The target is a DNA-binding transcriptional regulator of the MarR family from Nocardioidaceae, and the sequence used here may be just one domain of it. The site spans its β-strands, the adjoining loops and the start of a helix, mixing nonpolar side chains with positively charged ones. The binder is a 93-residue minibinder. Structures and binding effects alike are computed by a model, not measured.

Target sequence: MEVAETAVTDLAVLLARAQRRIERALAEAYAEFDLTAEQWRILSVLLDDPGQTMTRLADGAALPAGTLTRHVDRLVERGLVLRKIHAEDKRRAVVALSPVGASAAREIRAQQQNEAVARVARDLRTVLEKLP

Starting binder: HKETKEEKKLRKQRLKFLKEFYEMAKNFLKKLKSGEPVSETENDNADADFEYFLKFLKLYFSDDDLPATEEEEELIKQIKELYEEILEIRAKQ

The predicted pose of the binder on its target:
């Protein structure tokens, strides 16, 4: 089937549109904590898997490395995130939520409970697992 | 061995966060002792806080990390004692 190249382009656009709609639907909870959508993605990833390197966190949060660094710096300044710097290899800095940050992230996640969004998330995980 | 600037910063951060864990545990214990009803959600949050405290110890107080000071050791002990008391009270309810 010679439609595969067009279908791939359509999927990328659909995913971008889905992300925007999901973030809009979920924004109220994290906006109350003065967080942007990207900052919330960082906290959410760290809530599930604390103690990640900056490289793994960038990949898990789907953020460019420079963008991640700026957000992490601001989250550390706010006392929501801790960074442990390895003296011999600063590129291997480990990042985790602070106790206050973890509590806030759990509260935000509890407020975001939405069955329709949860259903979409399950479907998307299935689709993403099929990608190469 | 003289502590580096990074090690001093880490030590300050660890102490600050141990104090946060302590206050969270102390506040929950106070609520349990007050006699006010505690929801299932509040109990689940307290359990999550303790689980995260244990992960925090693994992340920042491992054998490869800067050794704990006496103050840090005392806070860790106090936090564990607070959660032991929390569990004892909940078991009686």
């Amino acid at each position: 089937m010679e439609v595969a190249e067009t279908a791939v382009t359509d999927l990328a656009v659909l995913l971008a549109r889905a992300q925007r709609r999901i973030e809009r639907a979920l924004a109220e909870a994290y906006a109350e904590f003065d967080l942007t959508a990207e900052q919330w993605r960082i906290l959410s990833v760290l809530l599930d898997d604390p103690g990640q390197t900056m490289t793994r966190l960038a990949d898990g949060a789907a953020l460019p490395a420079g963008t991640l660094t700026r957000h992490v710096d601001r989250l550390v300044e706010r006392g929501l995130v801790l960074r442990k710097i390895h003296a011999e290899d600063k590129r291997r800095a480990v990042v985790a939520l602070s106790p206050v940050g973890a509590s806030a992230a759990r509260e935000i996640r509890a407020q975001q409970q939405n069955e329709a969004v949860a259903r979409v998330a399950r479907d998307l995980r299935t689709v993403l697992e099929k990608l190469p | 061995h003289k502590e580096t600037k990074e090690e001093k910063k880490l030590r300050k951060q660890r102490l600050k966060f141990l104090k946060e864990f302590y206050e969270m545990a102390k506040n929950f214990l106070k609520k349990l002792k007050s006699g006010e009803p505690v929801s299932e959600t509040e109990n689940d949050n307290a359990d999550a806080d303790f689980e995260y405290f244990l992960k925090f110890l693994k992340l920042y107080f491992s054998d490869d990390d800067l050794p704990a000071t006496e103050e840090e050791e005392e806070l860790i002990k106090q936090i564990k004692e607070l959660y032991e008391e929390i569990l004892e009270i909940r078991a009686k309810q």

The binder meets the site with two helices. From the first, Leu10 lies against the target's Lys84, Phe17 covers its Leu82, Ser98 and Pro99, and Glu20, Phe21 and Met24 gather around Pro99. From the second, Asp49 pairs with the target's Arg106, Tyr52 and Leu59 reach its Pro50, and Phe56 and Tyr60 rest on Leu82. Every edit is to the binder, and each trial is compared with the working design, the best one so far.

Trial 1 makes L10V, which scores below the starting design. In the binder's first helix, leucine rests against the target's Lys84, whereas valine only grazes Arg83, Lys84 and Ile85. Being one carbon shorter, it probably lacks the reach to settle on this strand.

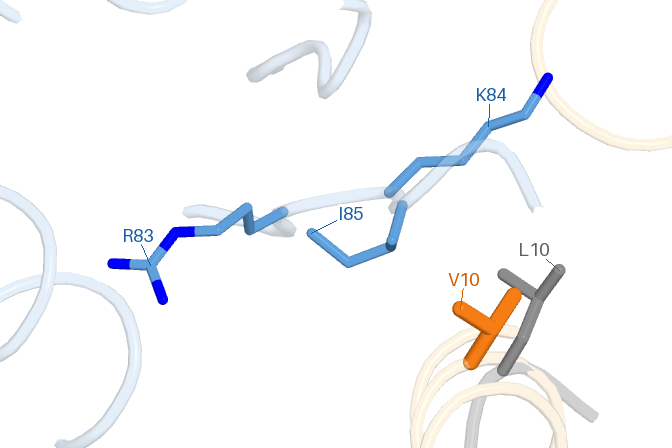
L10V beside the target's Arg83, Lys84 and Ile85, with the old side chain gray, the new one orange and target residues blue. Throughout, dashed lines are the polar contacts of just the one model drawn; a bond that most other predictions lack is treated as absent in the text.

Trial 2 pairs Y52F with L59F, and predicted binding is greatly reduced. Before the edits, Tyr52 touches the target's Pro50, Leu97 and Ala102, while Leu59 covers Pro50 and Gly51, and each makes a hydrogen bond. Afterwards the model cannot place the binder reliably, so there are no new contacts to read and no way to divide the blame.

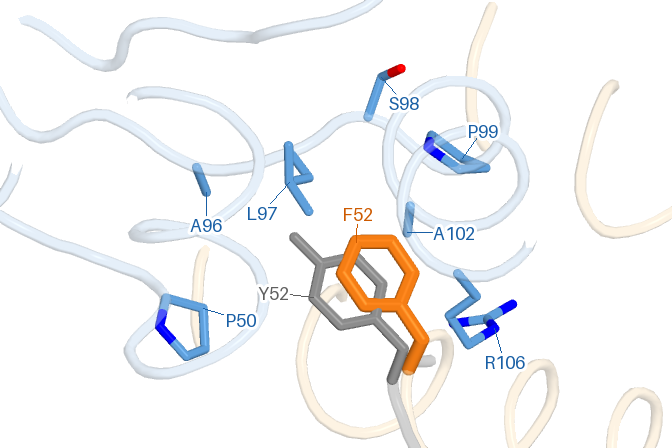
Y52F with the target's Pro50, Leu97, Ala102 and neighbors.

With F17L and Y52Q, trial 3 scores far below the working design. The edits remove an aromatic ring from each helix, one lying over the target's Leu82 and Pro99, the other between its Pro50 and Ala102. Losing that much nonpolar surface could be costly, but the predicted complex is too uncertain to show what happens.

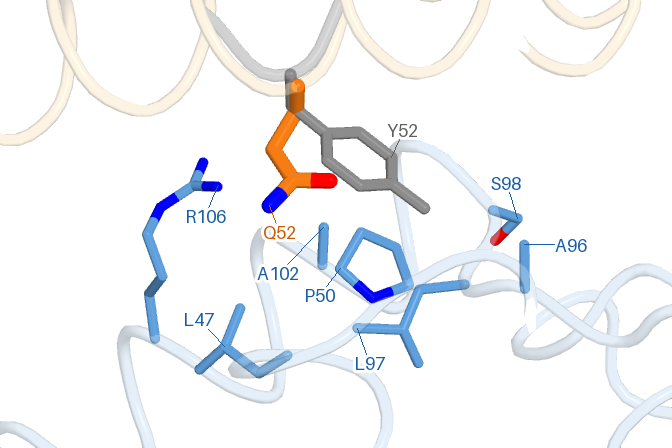
Y52Q among target residues including Pro50, Leu97 and Ala102.

Trial 4 combines L10F and Y60F, and predicted binding is improved. Phe10 spreads over the target's Leu82, Arg83 and Lys84, where leucine had steady contact with Lys84 alone. In the second helix, Phe60 keeps the tyrosine's contacts with Leu82, Lys84 and Ala96 without its hydroxyl. The wider coverage at position 10 is a plausible explanation, although neither edit is tested alone. Both enter the working design.

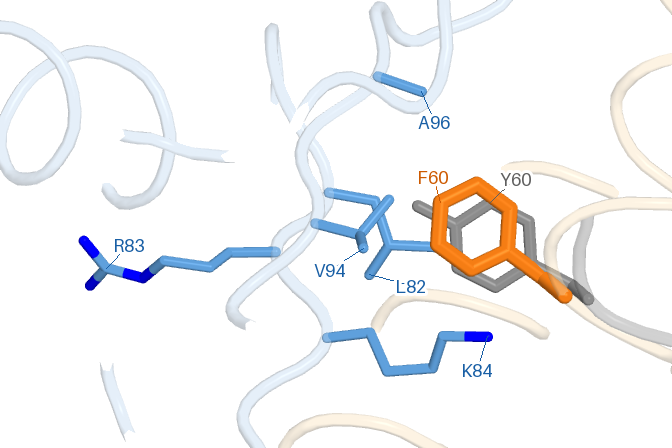
Y60F with the target's Leu82, Arg83, Lys84, Val94 and Ala96.

In trial 5, R14W sharply reduces predicted binding. Arg14, in the binder's first helix, lies along the target's Leu82, and tryptophan hardly reaches it. Farther along that helix, Phe17 loses the target's Val81, and Glu20 loses both Pro99 and its hydrogen bond to the backbone of Val100. The rigid, bulky ring may shift the helix in a way the flexible arginine does not.

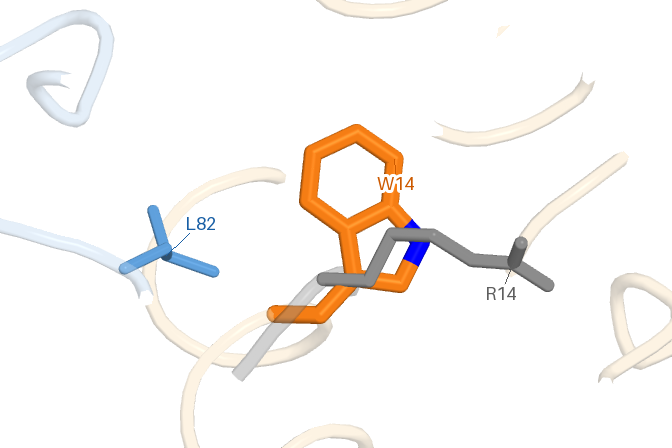
R14W next to the target's Leu82.

Trial 6 introduces K5P, and predicted binding is essentially unchanged. Neither lysine nor proline makes lasting contact with the target. Proline often disrupts helices, but so near the start of the binder it probably has little to disturb. The working design keeps its lysine.

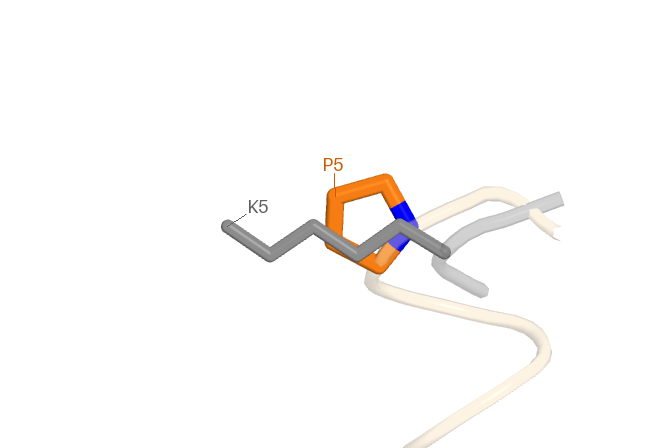
K5P, with no target residue close enough to be drawn.

F10L and R14D come together in trial 7, which scores well below the working design. Leu10 only brushes the target's Arg83 and Ile85, giving up the ring's broad contact. Asp14 forms a salt bridge with the target's Lys84 in place of arginine's contact with Leu82. The new charge pair evidently does not make up for the other changes, and lost packing along the strand may be why.

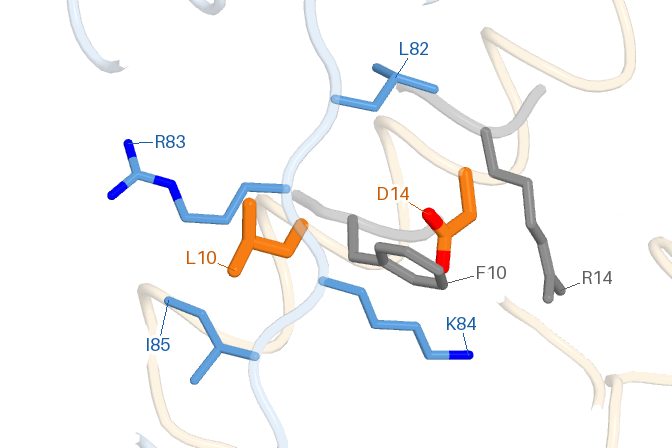
F10L and R14D facing the target's Leu82, Arg83, Lys84 and Ile85.

Trial 8 tests F10D with L59V, and predicted binding is reduced. Asp10 scarcely meets the target's Lys84, despite their opposite charges. Val59 keeps the contact with the target's Gly51 and the backbone hydrogen bond to Lys84, but no longer reaches Pro50. Both edits shrink a nonpolar contact, so either could contribute. A new salt bridge from the binder's Asp64 to the target's Arg92 does not rescue the result.

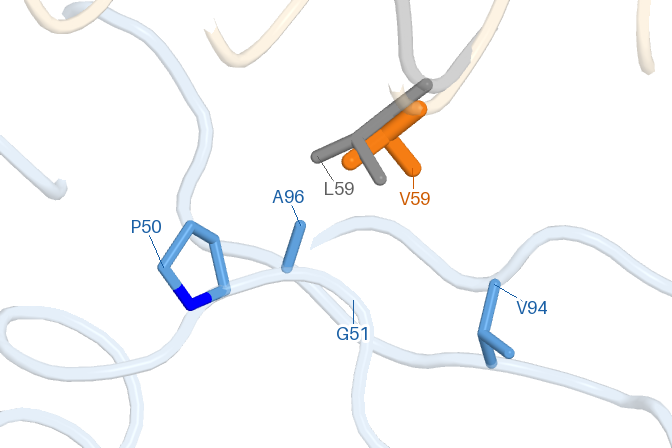
L59V near the target's Pro50, Gly51, Val94 and Ala96.

Trial 9 brings D49G and L59P into the second helix and scores about level with the working design. Gly49 gives up the salt bridge to the target's Arg106, and Pro59 retains only the contact with Gly51. Meanwhile the binder's Tyr52, Phe56 and Phe60 gain the target's Leu47, Ala96 and Val94, respectively. This extra packing may offset the losses from two residues that usually weaken helices. Neither edit is kept.

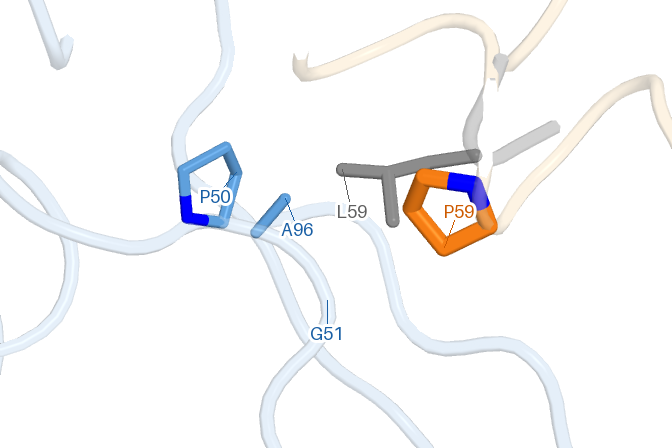
L59P with the target's Pro50, Gly51 and Ala96.

In trial 10, E20R and D65Q together score below the working design. Arg20 still touches the target's Pro99 and Val100 but lacks glutamate's hydrogen bond to the Val100 backbone. In a binder loop, Gln65 trades the salt bridge with the target's Lys84 for a hydrogen bond to the backbone of Ile85. Both edits make the binder more positive, which may suit this basic site poorly.

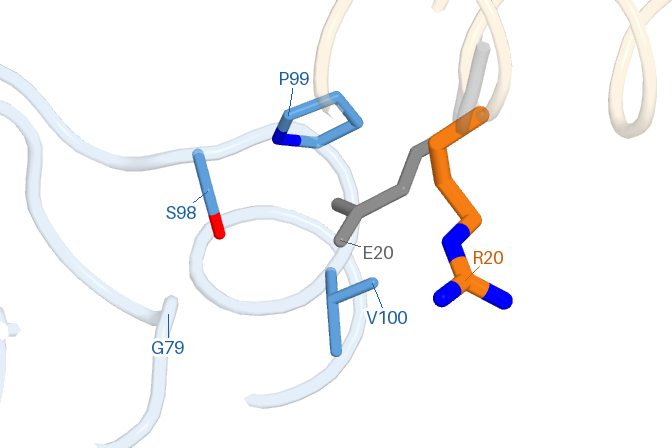
E20R beside the target's Gly79, Ser98, Pro99 and Val100.

D65N, the only edit in trial 11, leaves predicted binding about the same. Asparagine stays against the target's Lys84 and replaces the salt bridge with a hydrogen bond. A neutral polar partner therefore seems sufficient here, which hints that position 20 mattered in the previous trial, though glutamine and asparagine need not behave alike. Asp65 stays.

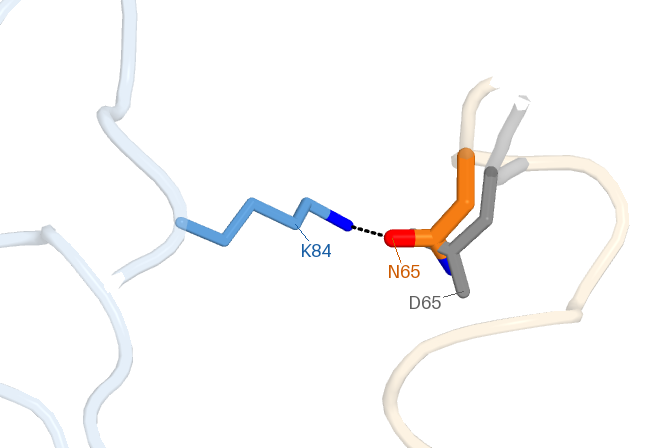
D65N and the target's Lys84.

Trial 12 makes Y52I, with little change in predicted binding. Isoleucine keeps the target's Pro50 but loses Leu97, Ala102 and the hydrogen bond to the Leu97 backbone. The binder's Asn45 and Lys55 pick up the target's Arg106 and Gly51, perhaps in compensation. The tyrosine's hydrogen bond thus looks dispensable, so its loss alone is unlikely to explain trials 2 and 3. The edit is not carried forward.

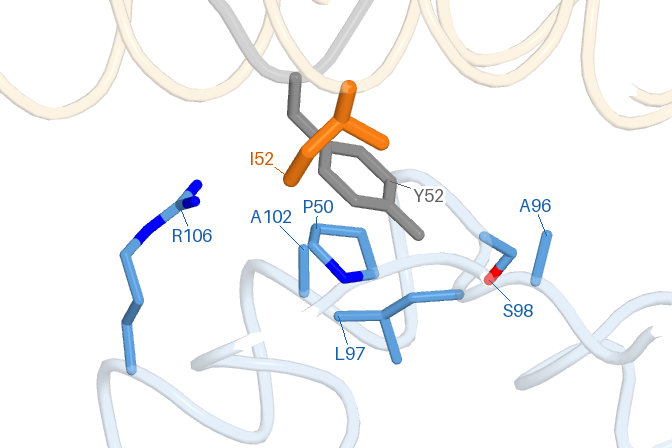
Y52I among target residues including Pro50, Leu97 and Ala102.

For E20N in trial 13, predicted binding is reduced. Asn20 keeps the contacts with the target's Pro99 and Val100 but not the backbone hydrogen bond, and the binder's Phe10 and Asp65 both lose packing against the target's Lys84. That hydrogen bond also disappears in trial 12 at no clear cost, so glutamate's negative charge, absent from both asparagine and arginine, may be the better explanation.

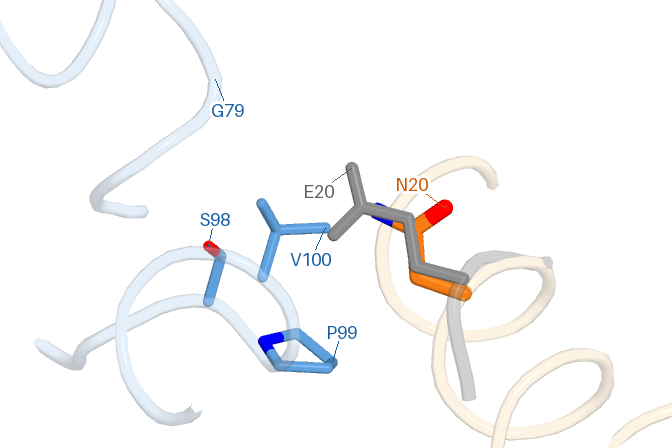
E20N with the target's Gly79, Ser98, Pro99 and Val100.

Trial 14 joins F17L and L59F, and scores far below the working design. Leu17 holds the target's Leu82, Ser98 and Pro99 but falls short of Gly79 and Val81. Phe59 makes the same contacts as leucine, so they reveal no fault there. Each edit has now appeared in two heavy losses, but never alone.

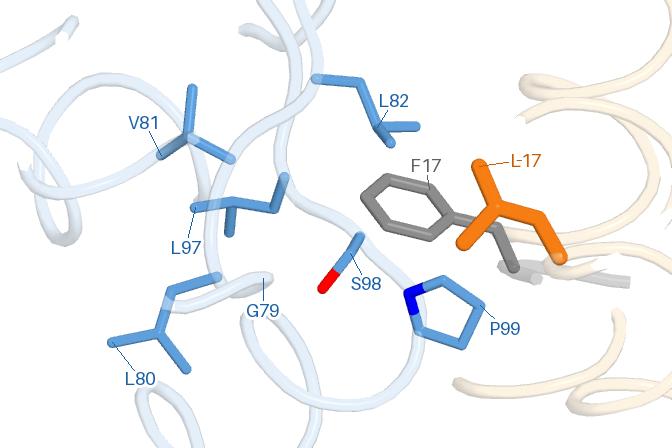
F17L amid target residues including Gly79, Val81, Leu82 and Pro99.

In trial 15, L59I improves predicted binding. Isoleucine covers the target's Pro50 and Gly51 as leucine did. The backbone hydrogen bond to Lys84 goes, as does the one from the binder's Glu20 to Val100, while the binder's Asp63 gains a salt bridge with Lys84. Isoleucine branches closer to the backbone and may seat this end of the helix differently while still reaching Pro50, which valine and proline miss. The working design takes up the edit.

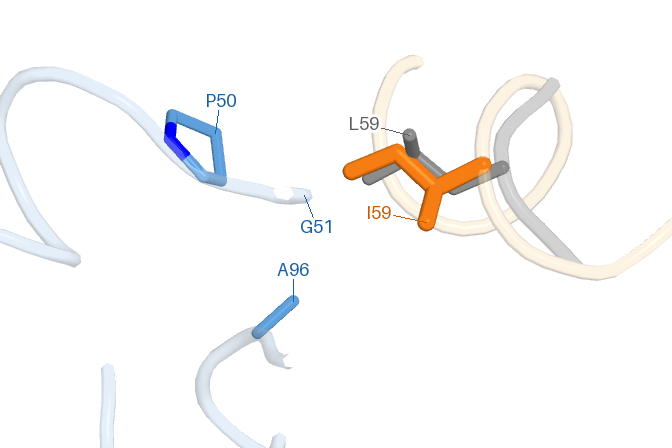
L59I next to the target's Pro50, Gly51 and Ala96.

Trial 16 applies F10Q and F21I, and predicted binding drops steeply. Gln10 keeps only the target's Lys84, losing Leu82 and Arg83, while Ile21 still touches Pro99. The salt bridge from the binder's Asp63 also disappears. The result fits a preference for a ring at position 10, but the smaller side chain at 21 may share responsibility.

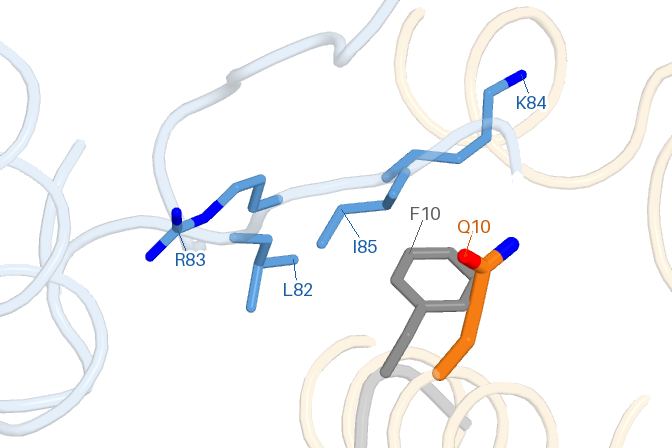
F10Q facing the target's Leu82, Arg83, Lys84 and Ile85.

K9E and F17R make up trial 17, where predicted binding is roughly unchanged. Binder position 9 has no steady contact with either side chain. Arg17 stays on the target's Ser98 and Pro99, perhaps through its long carbon chain, but releases Gly79 and Leu82. The contacts do not explain why this is tolerated when the designs with Leu17 fare so badly. Neither edit is adopted.

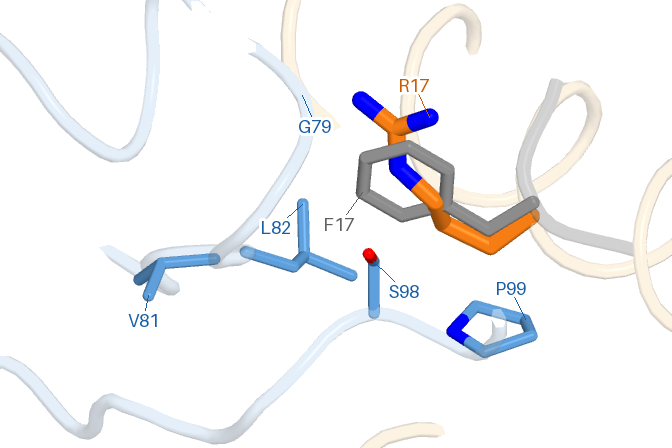
F17R with the target's Gly79, Val81, Leu82, Ser98 and Pro99.

Trial 18 combines F21M and Y52K, and scores far below the working design. Met21 remains against the target's Pro99. Lys52 keeps only Ala102, leaving Pro50 and Leu97, and brings a positive charge close to the target's Arg106. Repulsion and lost packing are plausible causes, though the methionine's effect cannot be separated from them.

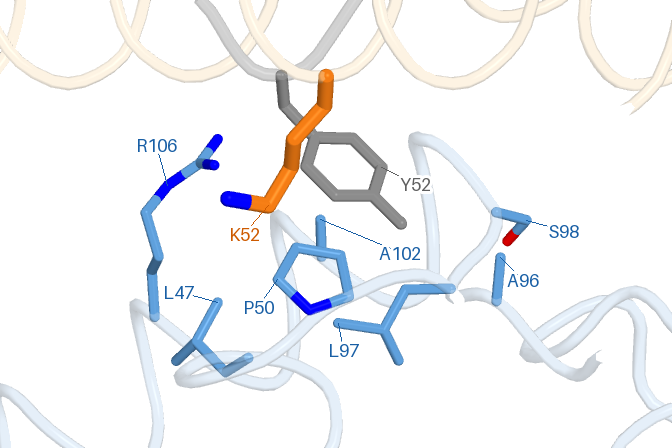
Y52K among target residues including Pro50, Ala102 and Arg106.

The best design overall is the one from trial 15, carrying L10F, L59I and Y60F. It scores far above the starting design, and its interface is predicted with confidence.

Final binder: HKETKEEKKFRKQRLKFLKEFYEMAKNFLKKLKSGEPVSETENDNADADFEYFLKFLKIFFSDDDLPATEEEEELIKQIKELYEEILEIRAKQ

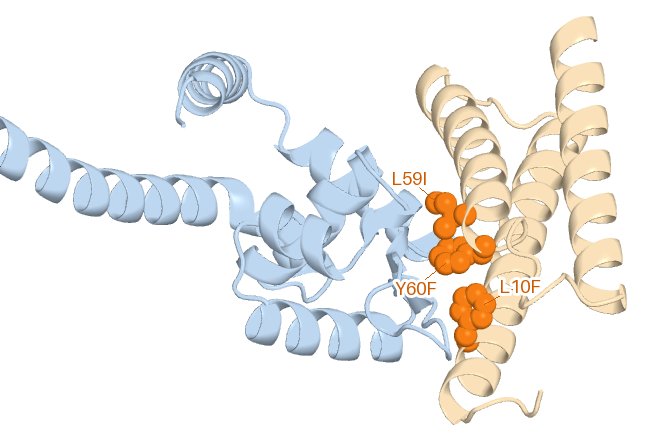
The whole final complex, with the target pale blue, the binder pale orange and side chains that differ from the start as orange spheres.

The predictions favor broad nonpolar coverage of the target's strand from Leu82 to Lys84, supplied by phenylalanines at binder positions 10, 56 and 60. The gain from Phe10 and Phe60 belongs to the pair, but every trial that puts a smaller residue at 10 scores lower. Around the target's Pro99, they favor keeping Phe17, Glu20 and Phe21, alongside the untested Met24, though arginine at 17 is tolerated in combination with K9E. Over the target's Pro50, isoleucine is the preferred residue at binder position 59, and either tyrosine or isoleucine serves at 52.

Acidic binder residues complete the interface, with Asp49 facing the target's Arg106 and Asp63 and Asp65 facing its Lys84. The salt bridges from 49 and 65 appear replaceable, and new ones do not reliably compensate for lost packing. The clearest edits to avoid are those predicted to hurt on their own: valine at 10, tryptophan in place of Arg14, and asparagine at 20. Seen only in paired edits, but also worth avoiding, are aspartate at 14, leucine at 17, phenylalanine at 59, replacements for Phe21, and a positive charge at 52 beside the target's Arg106.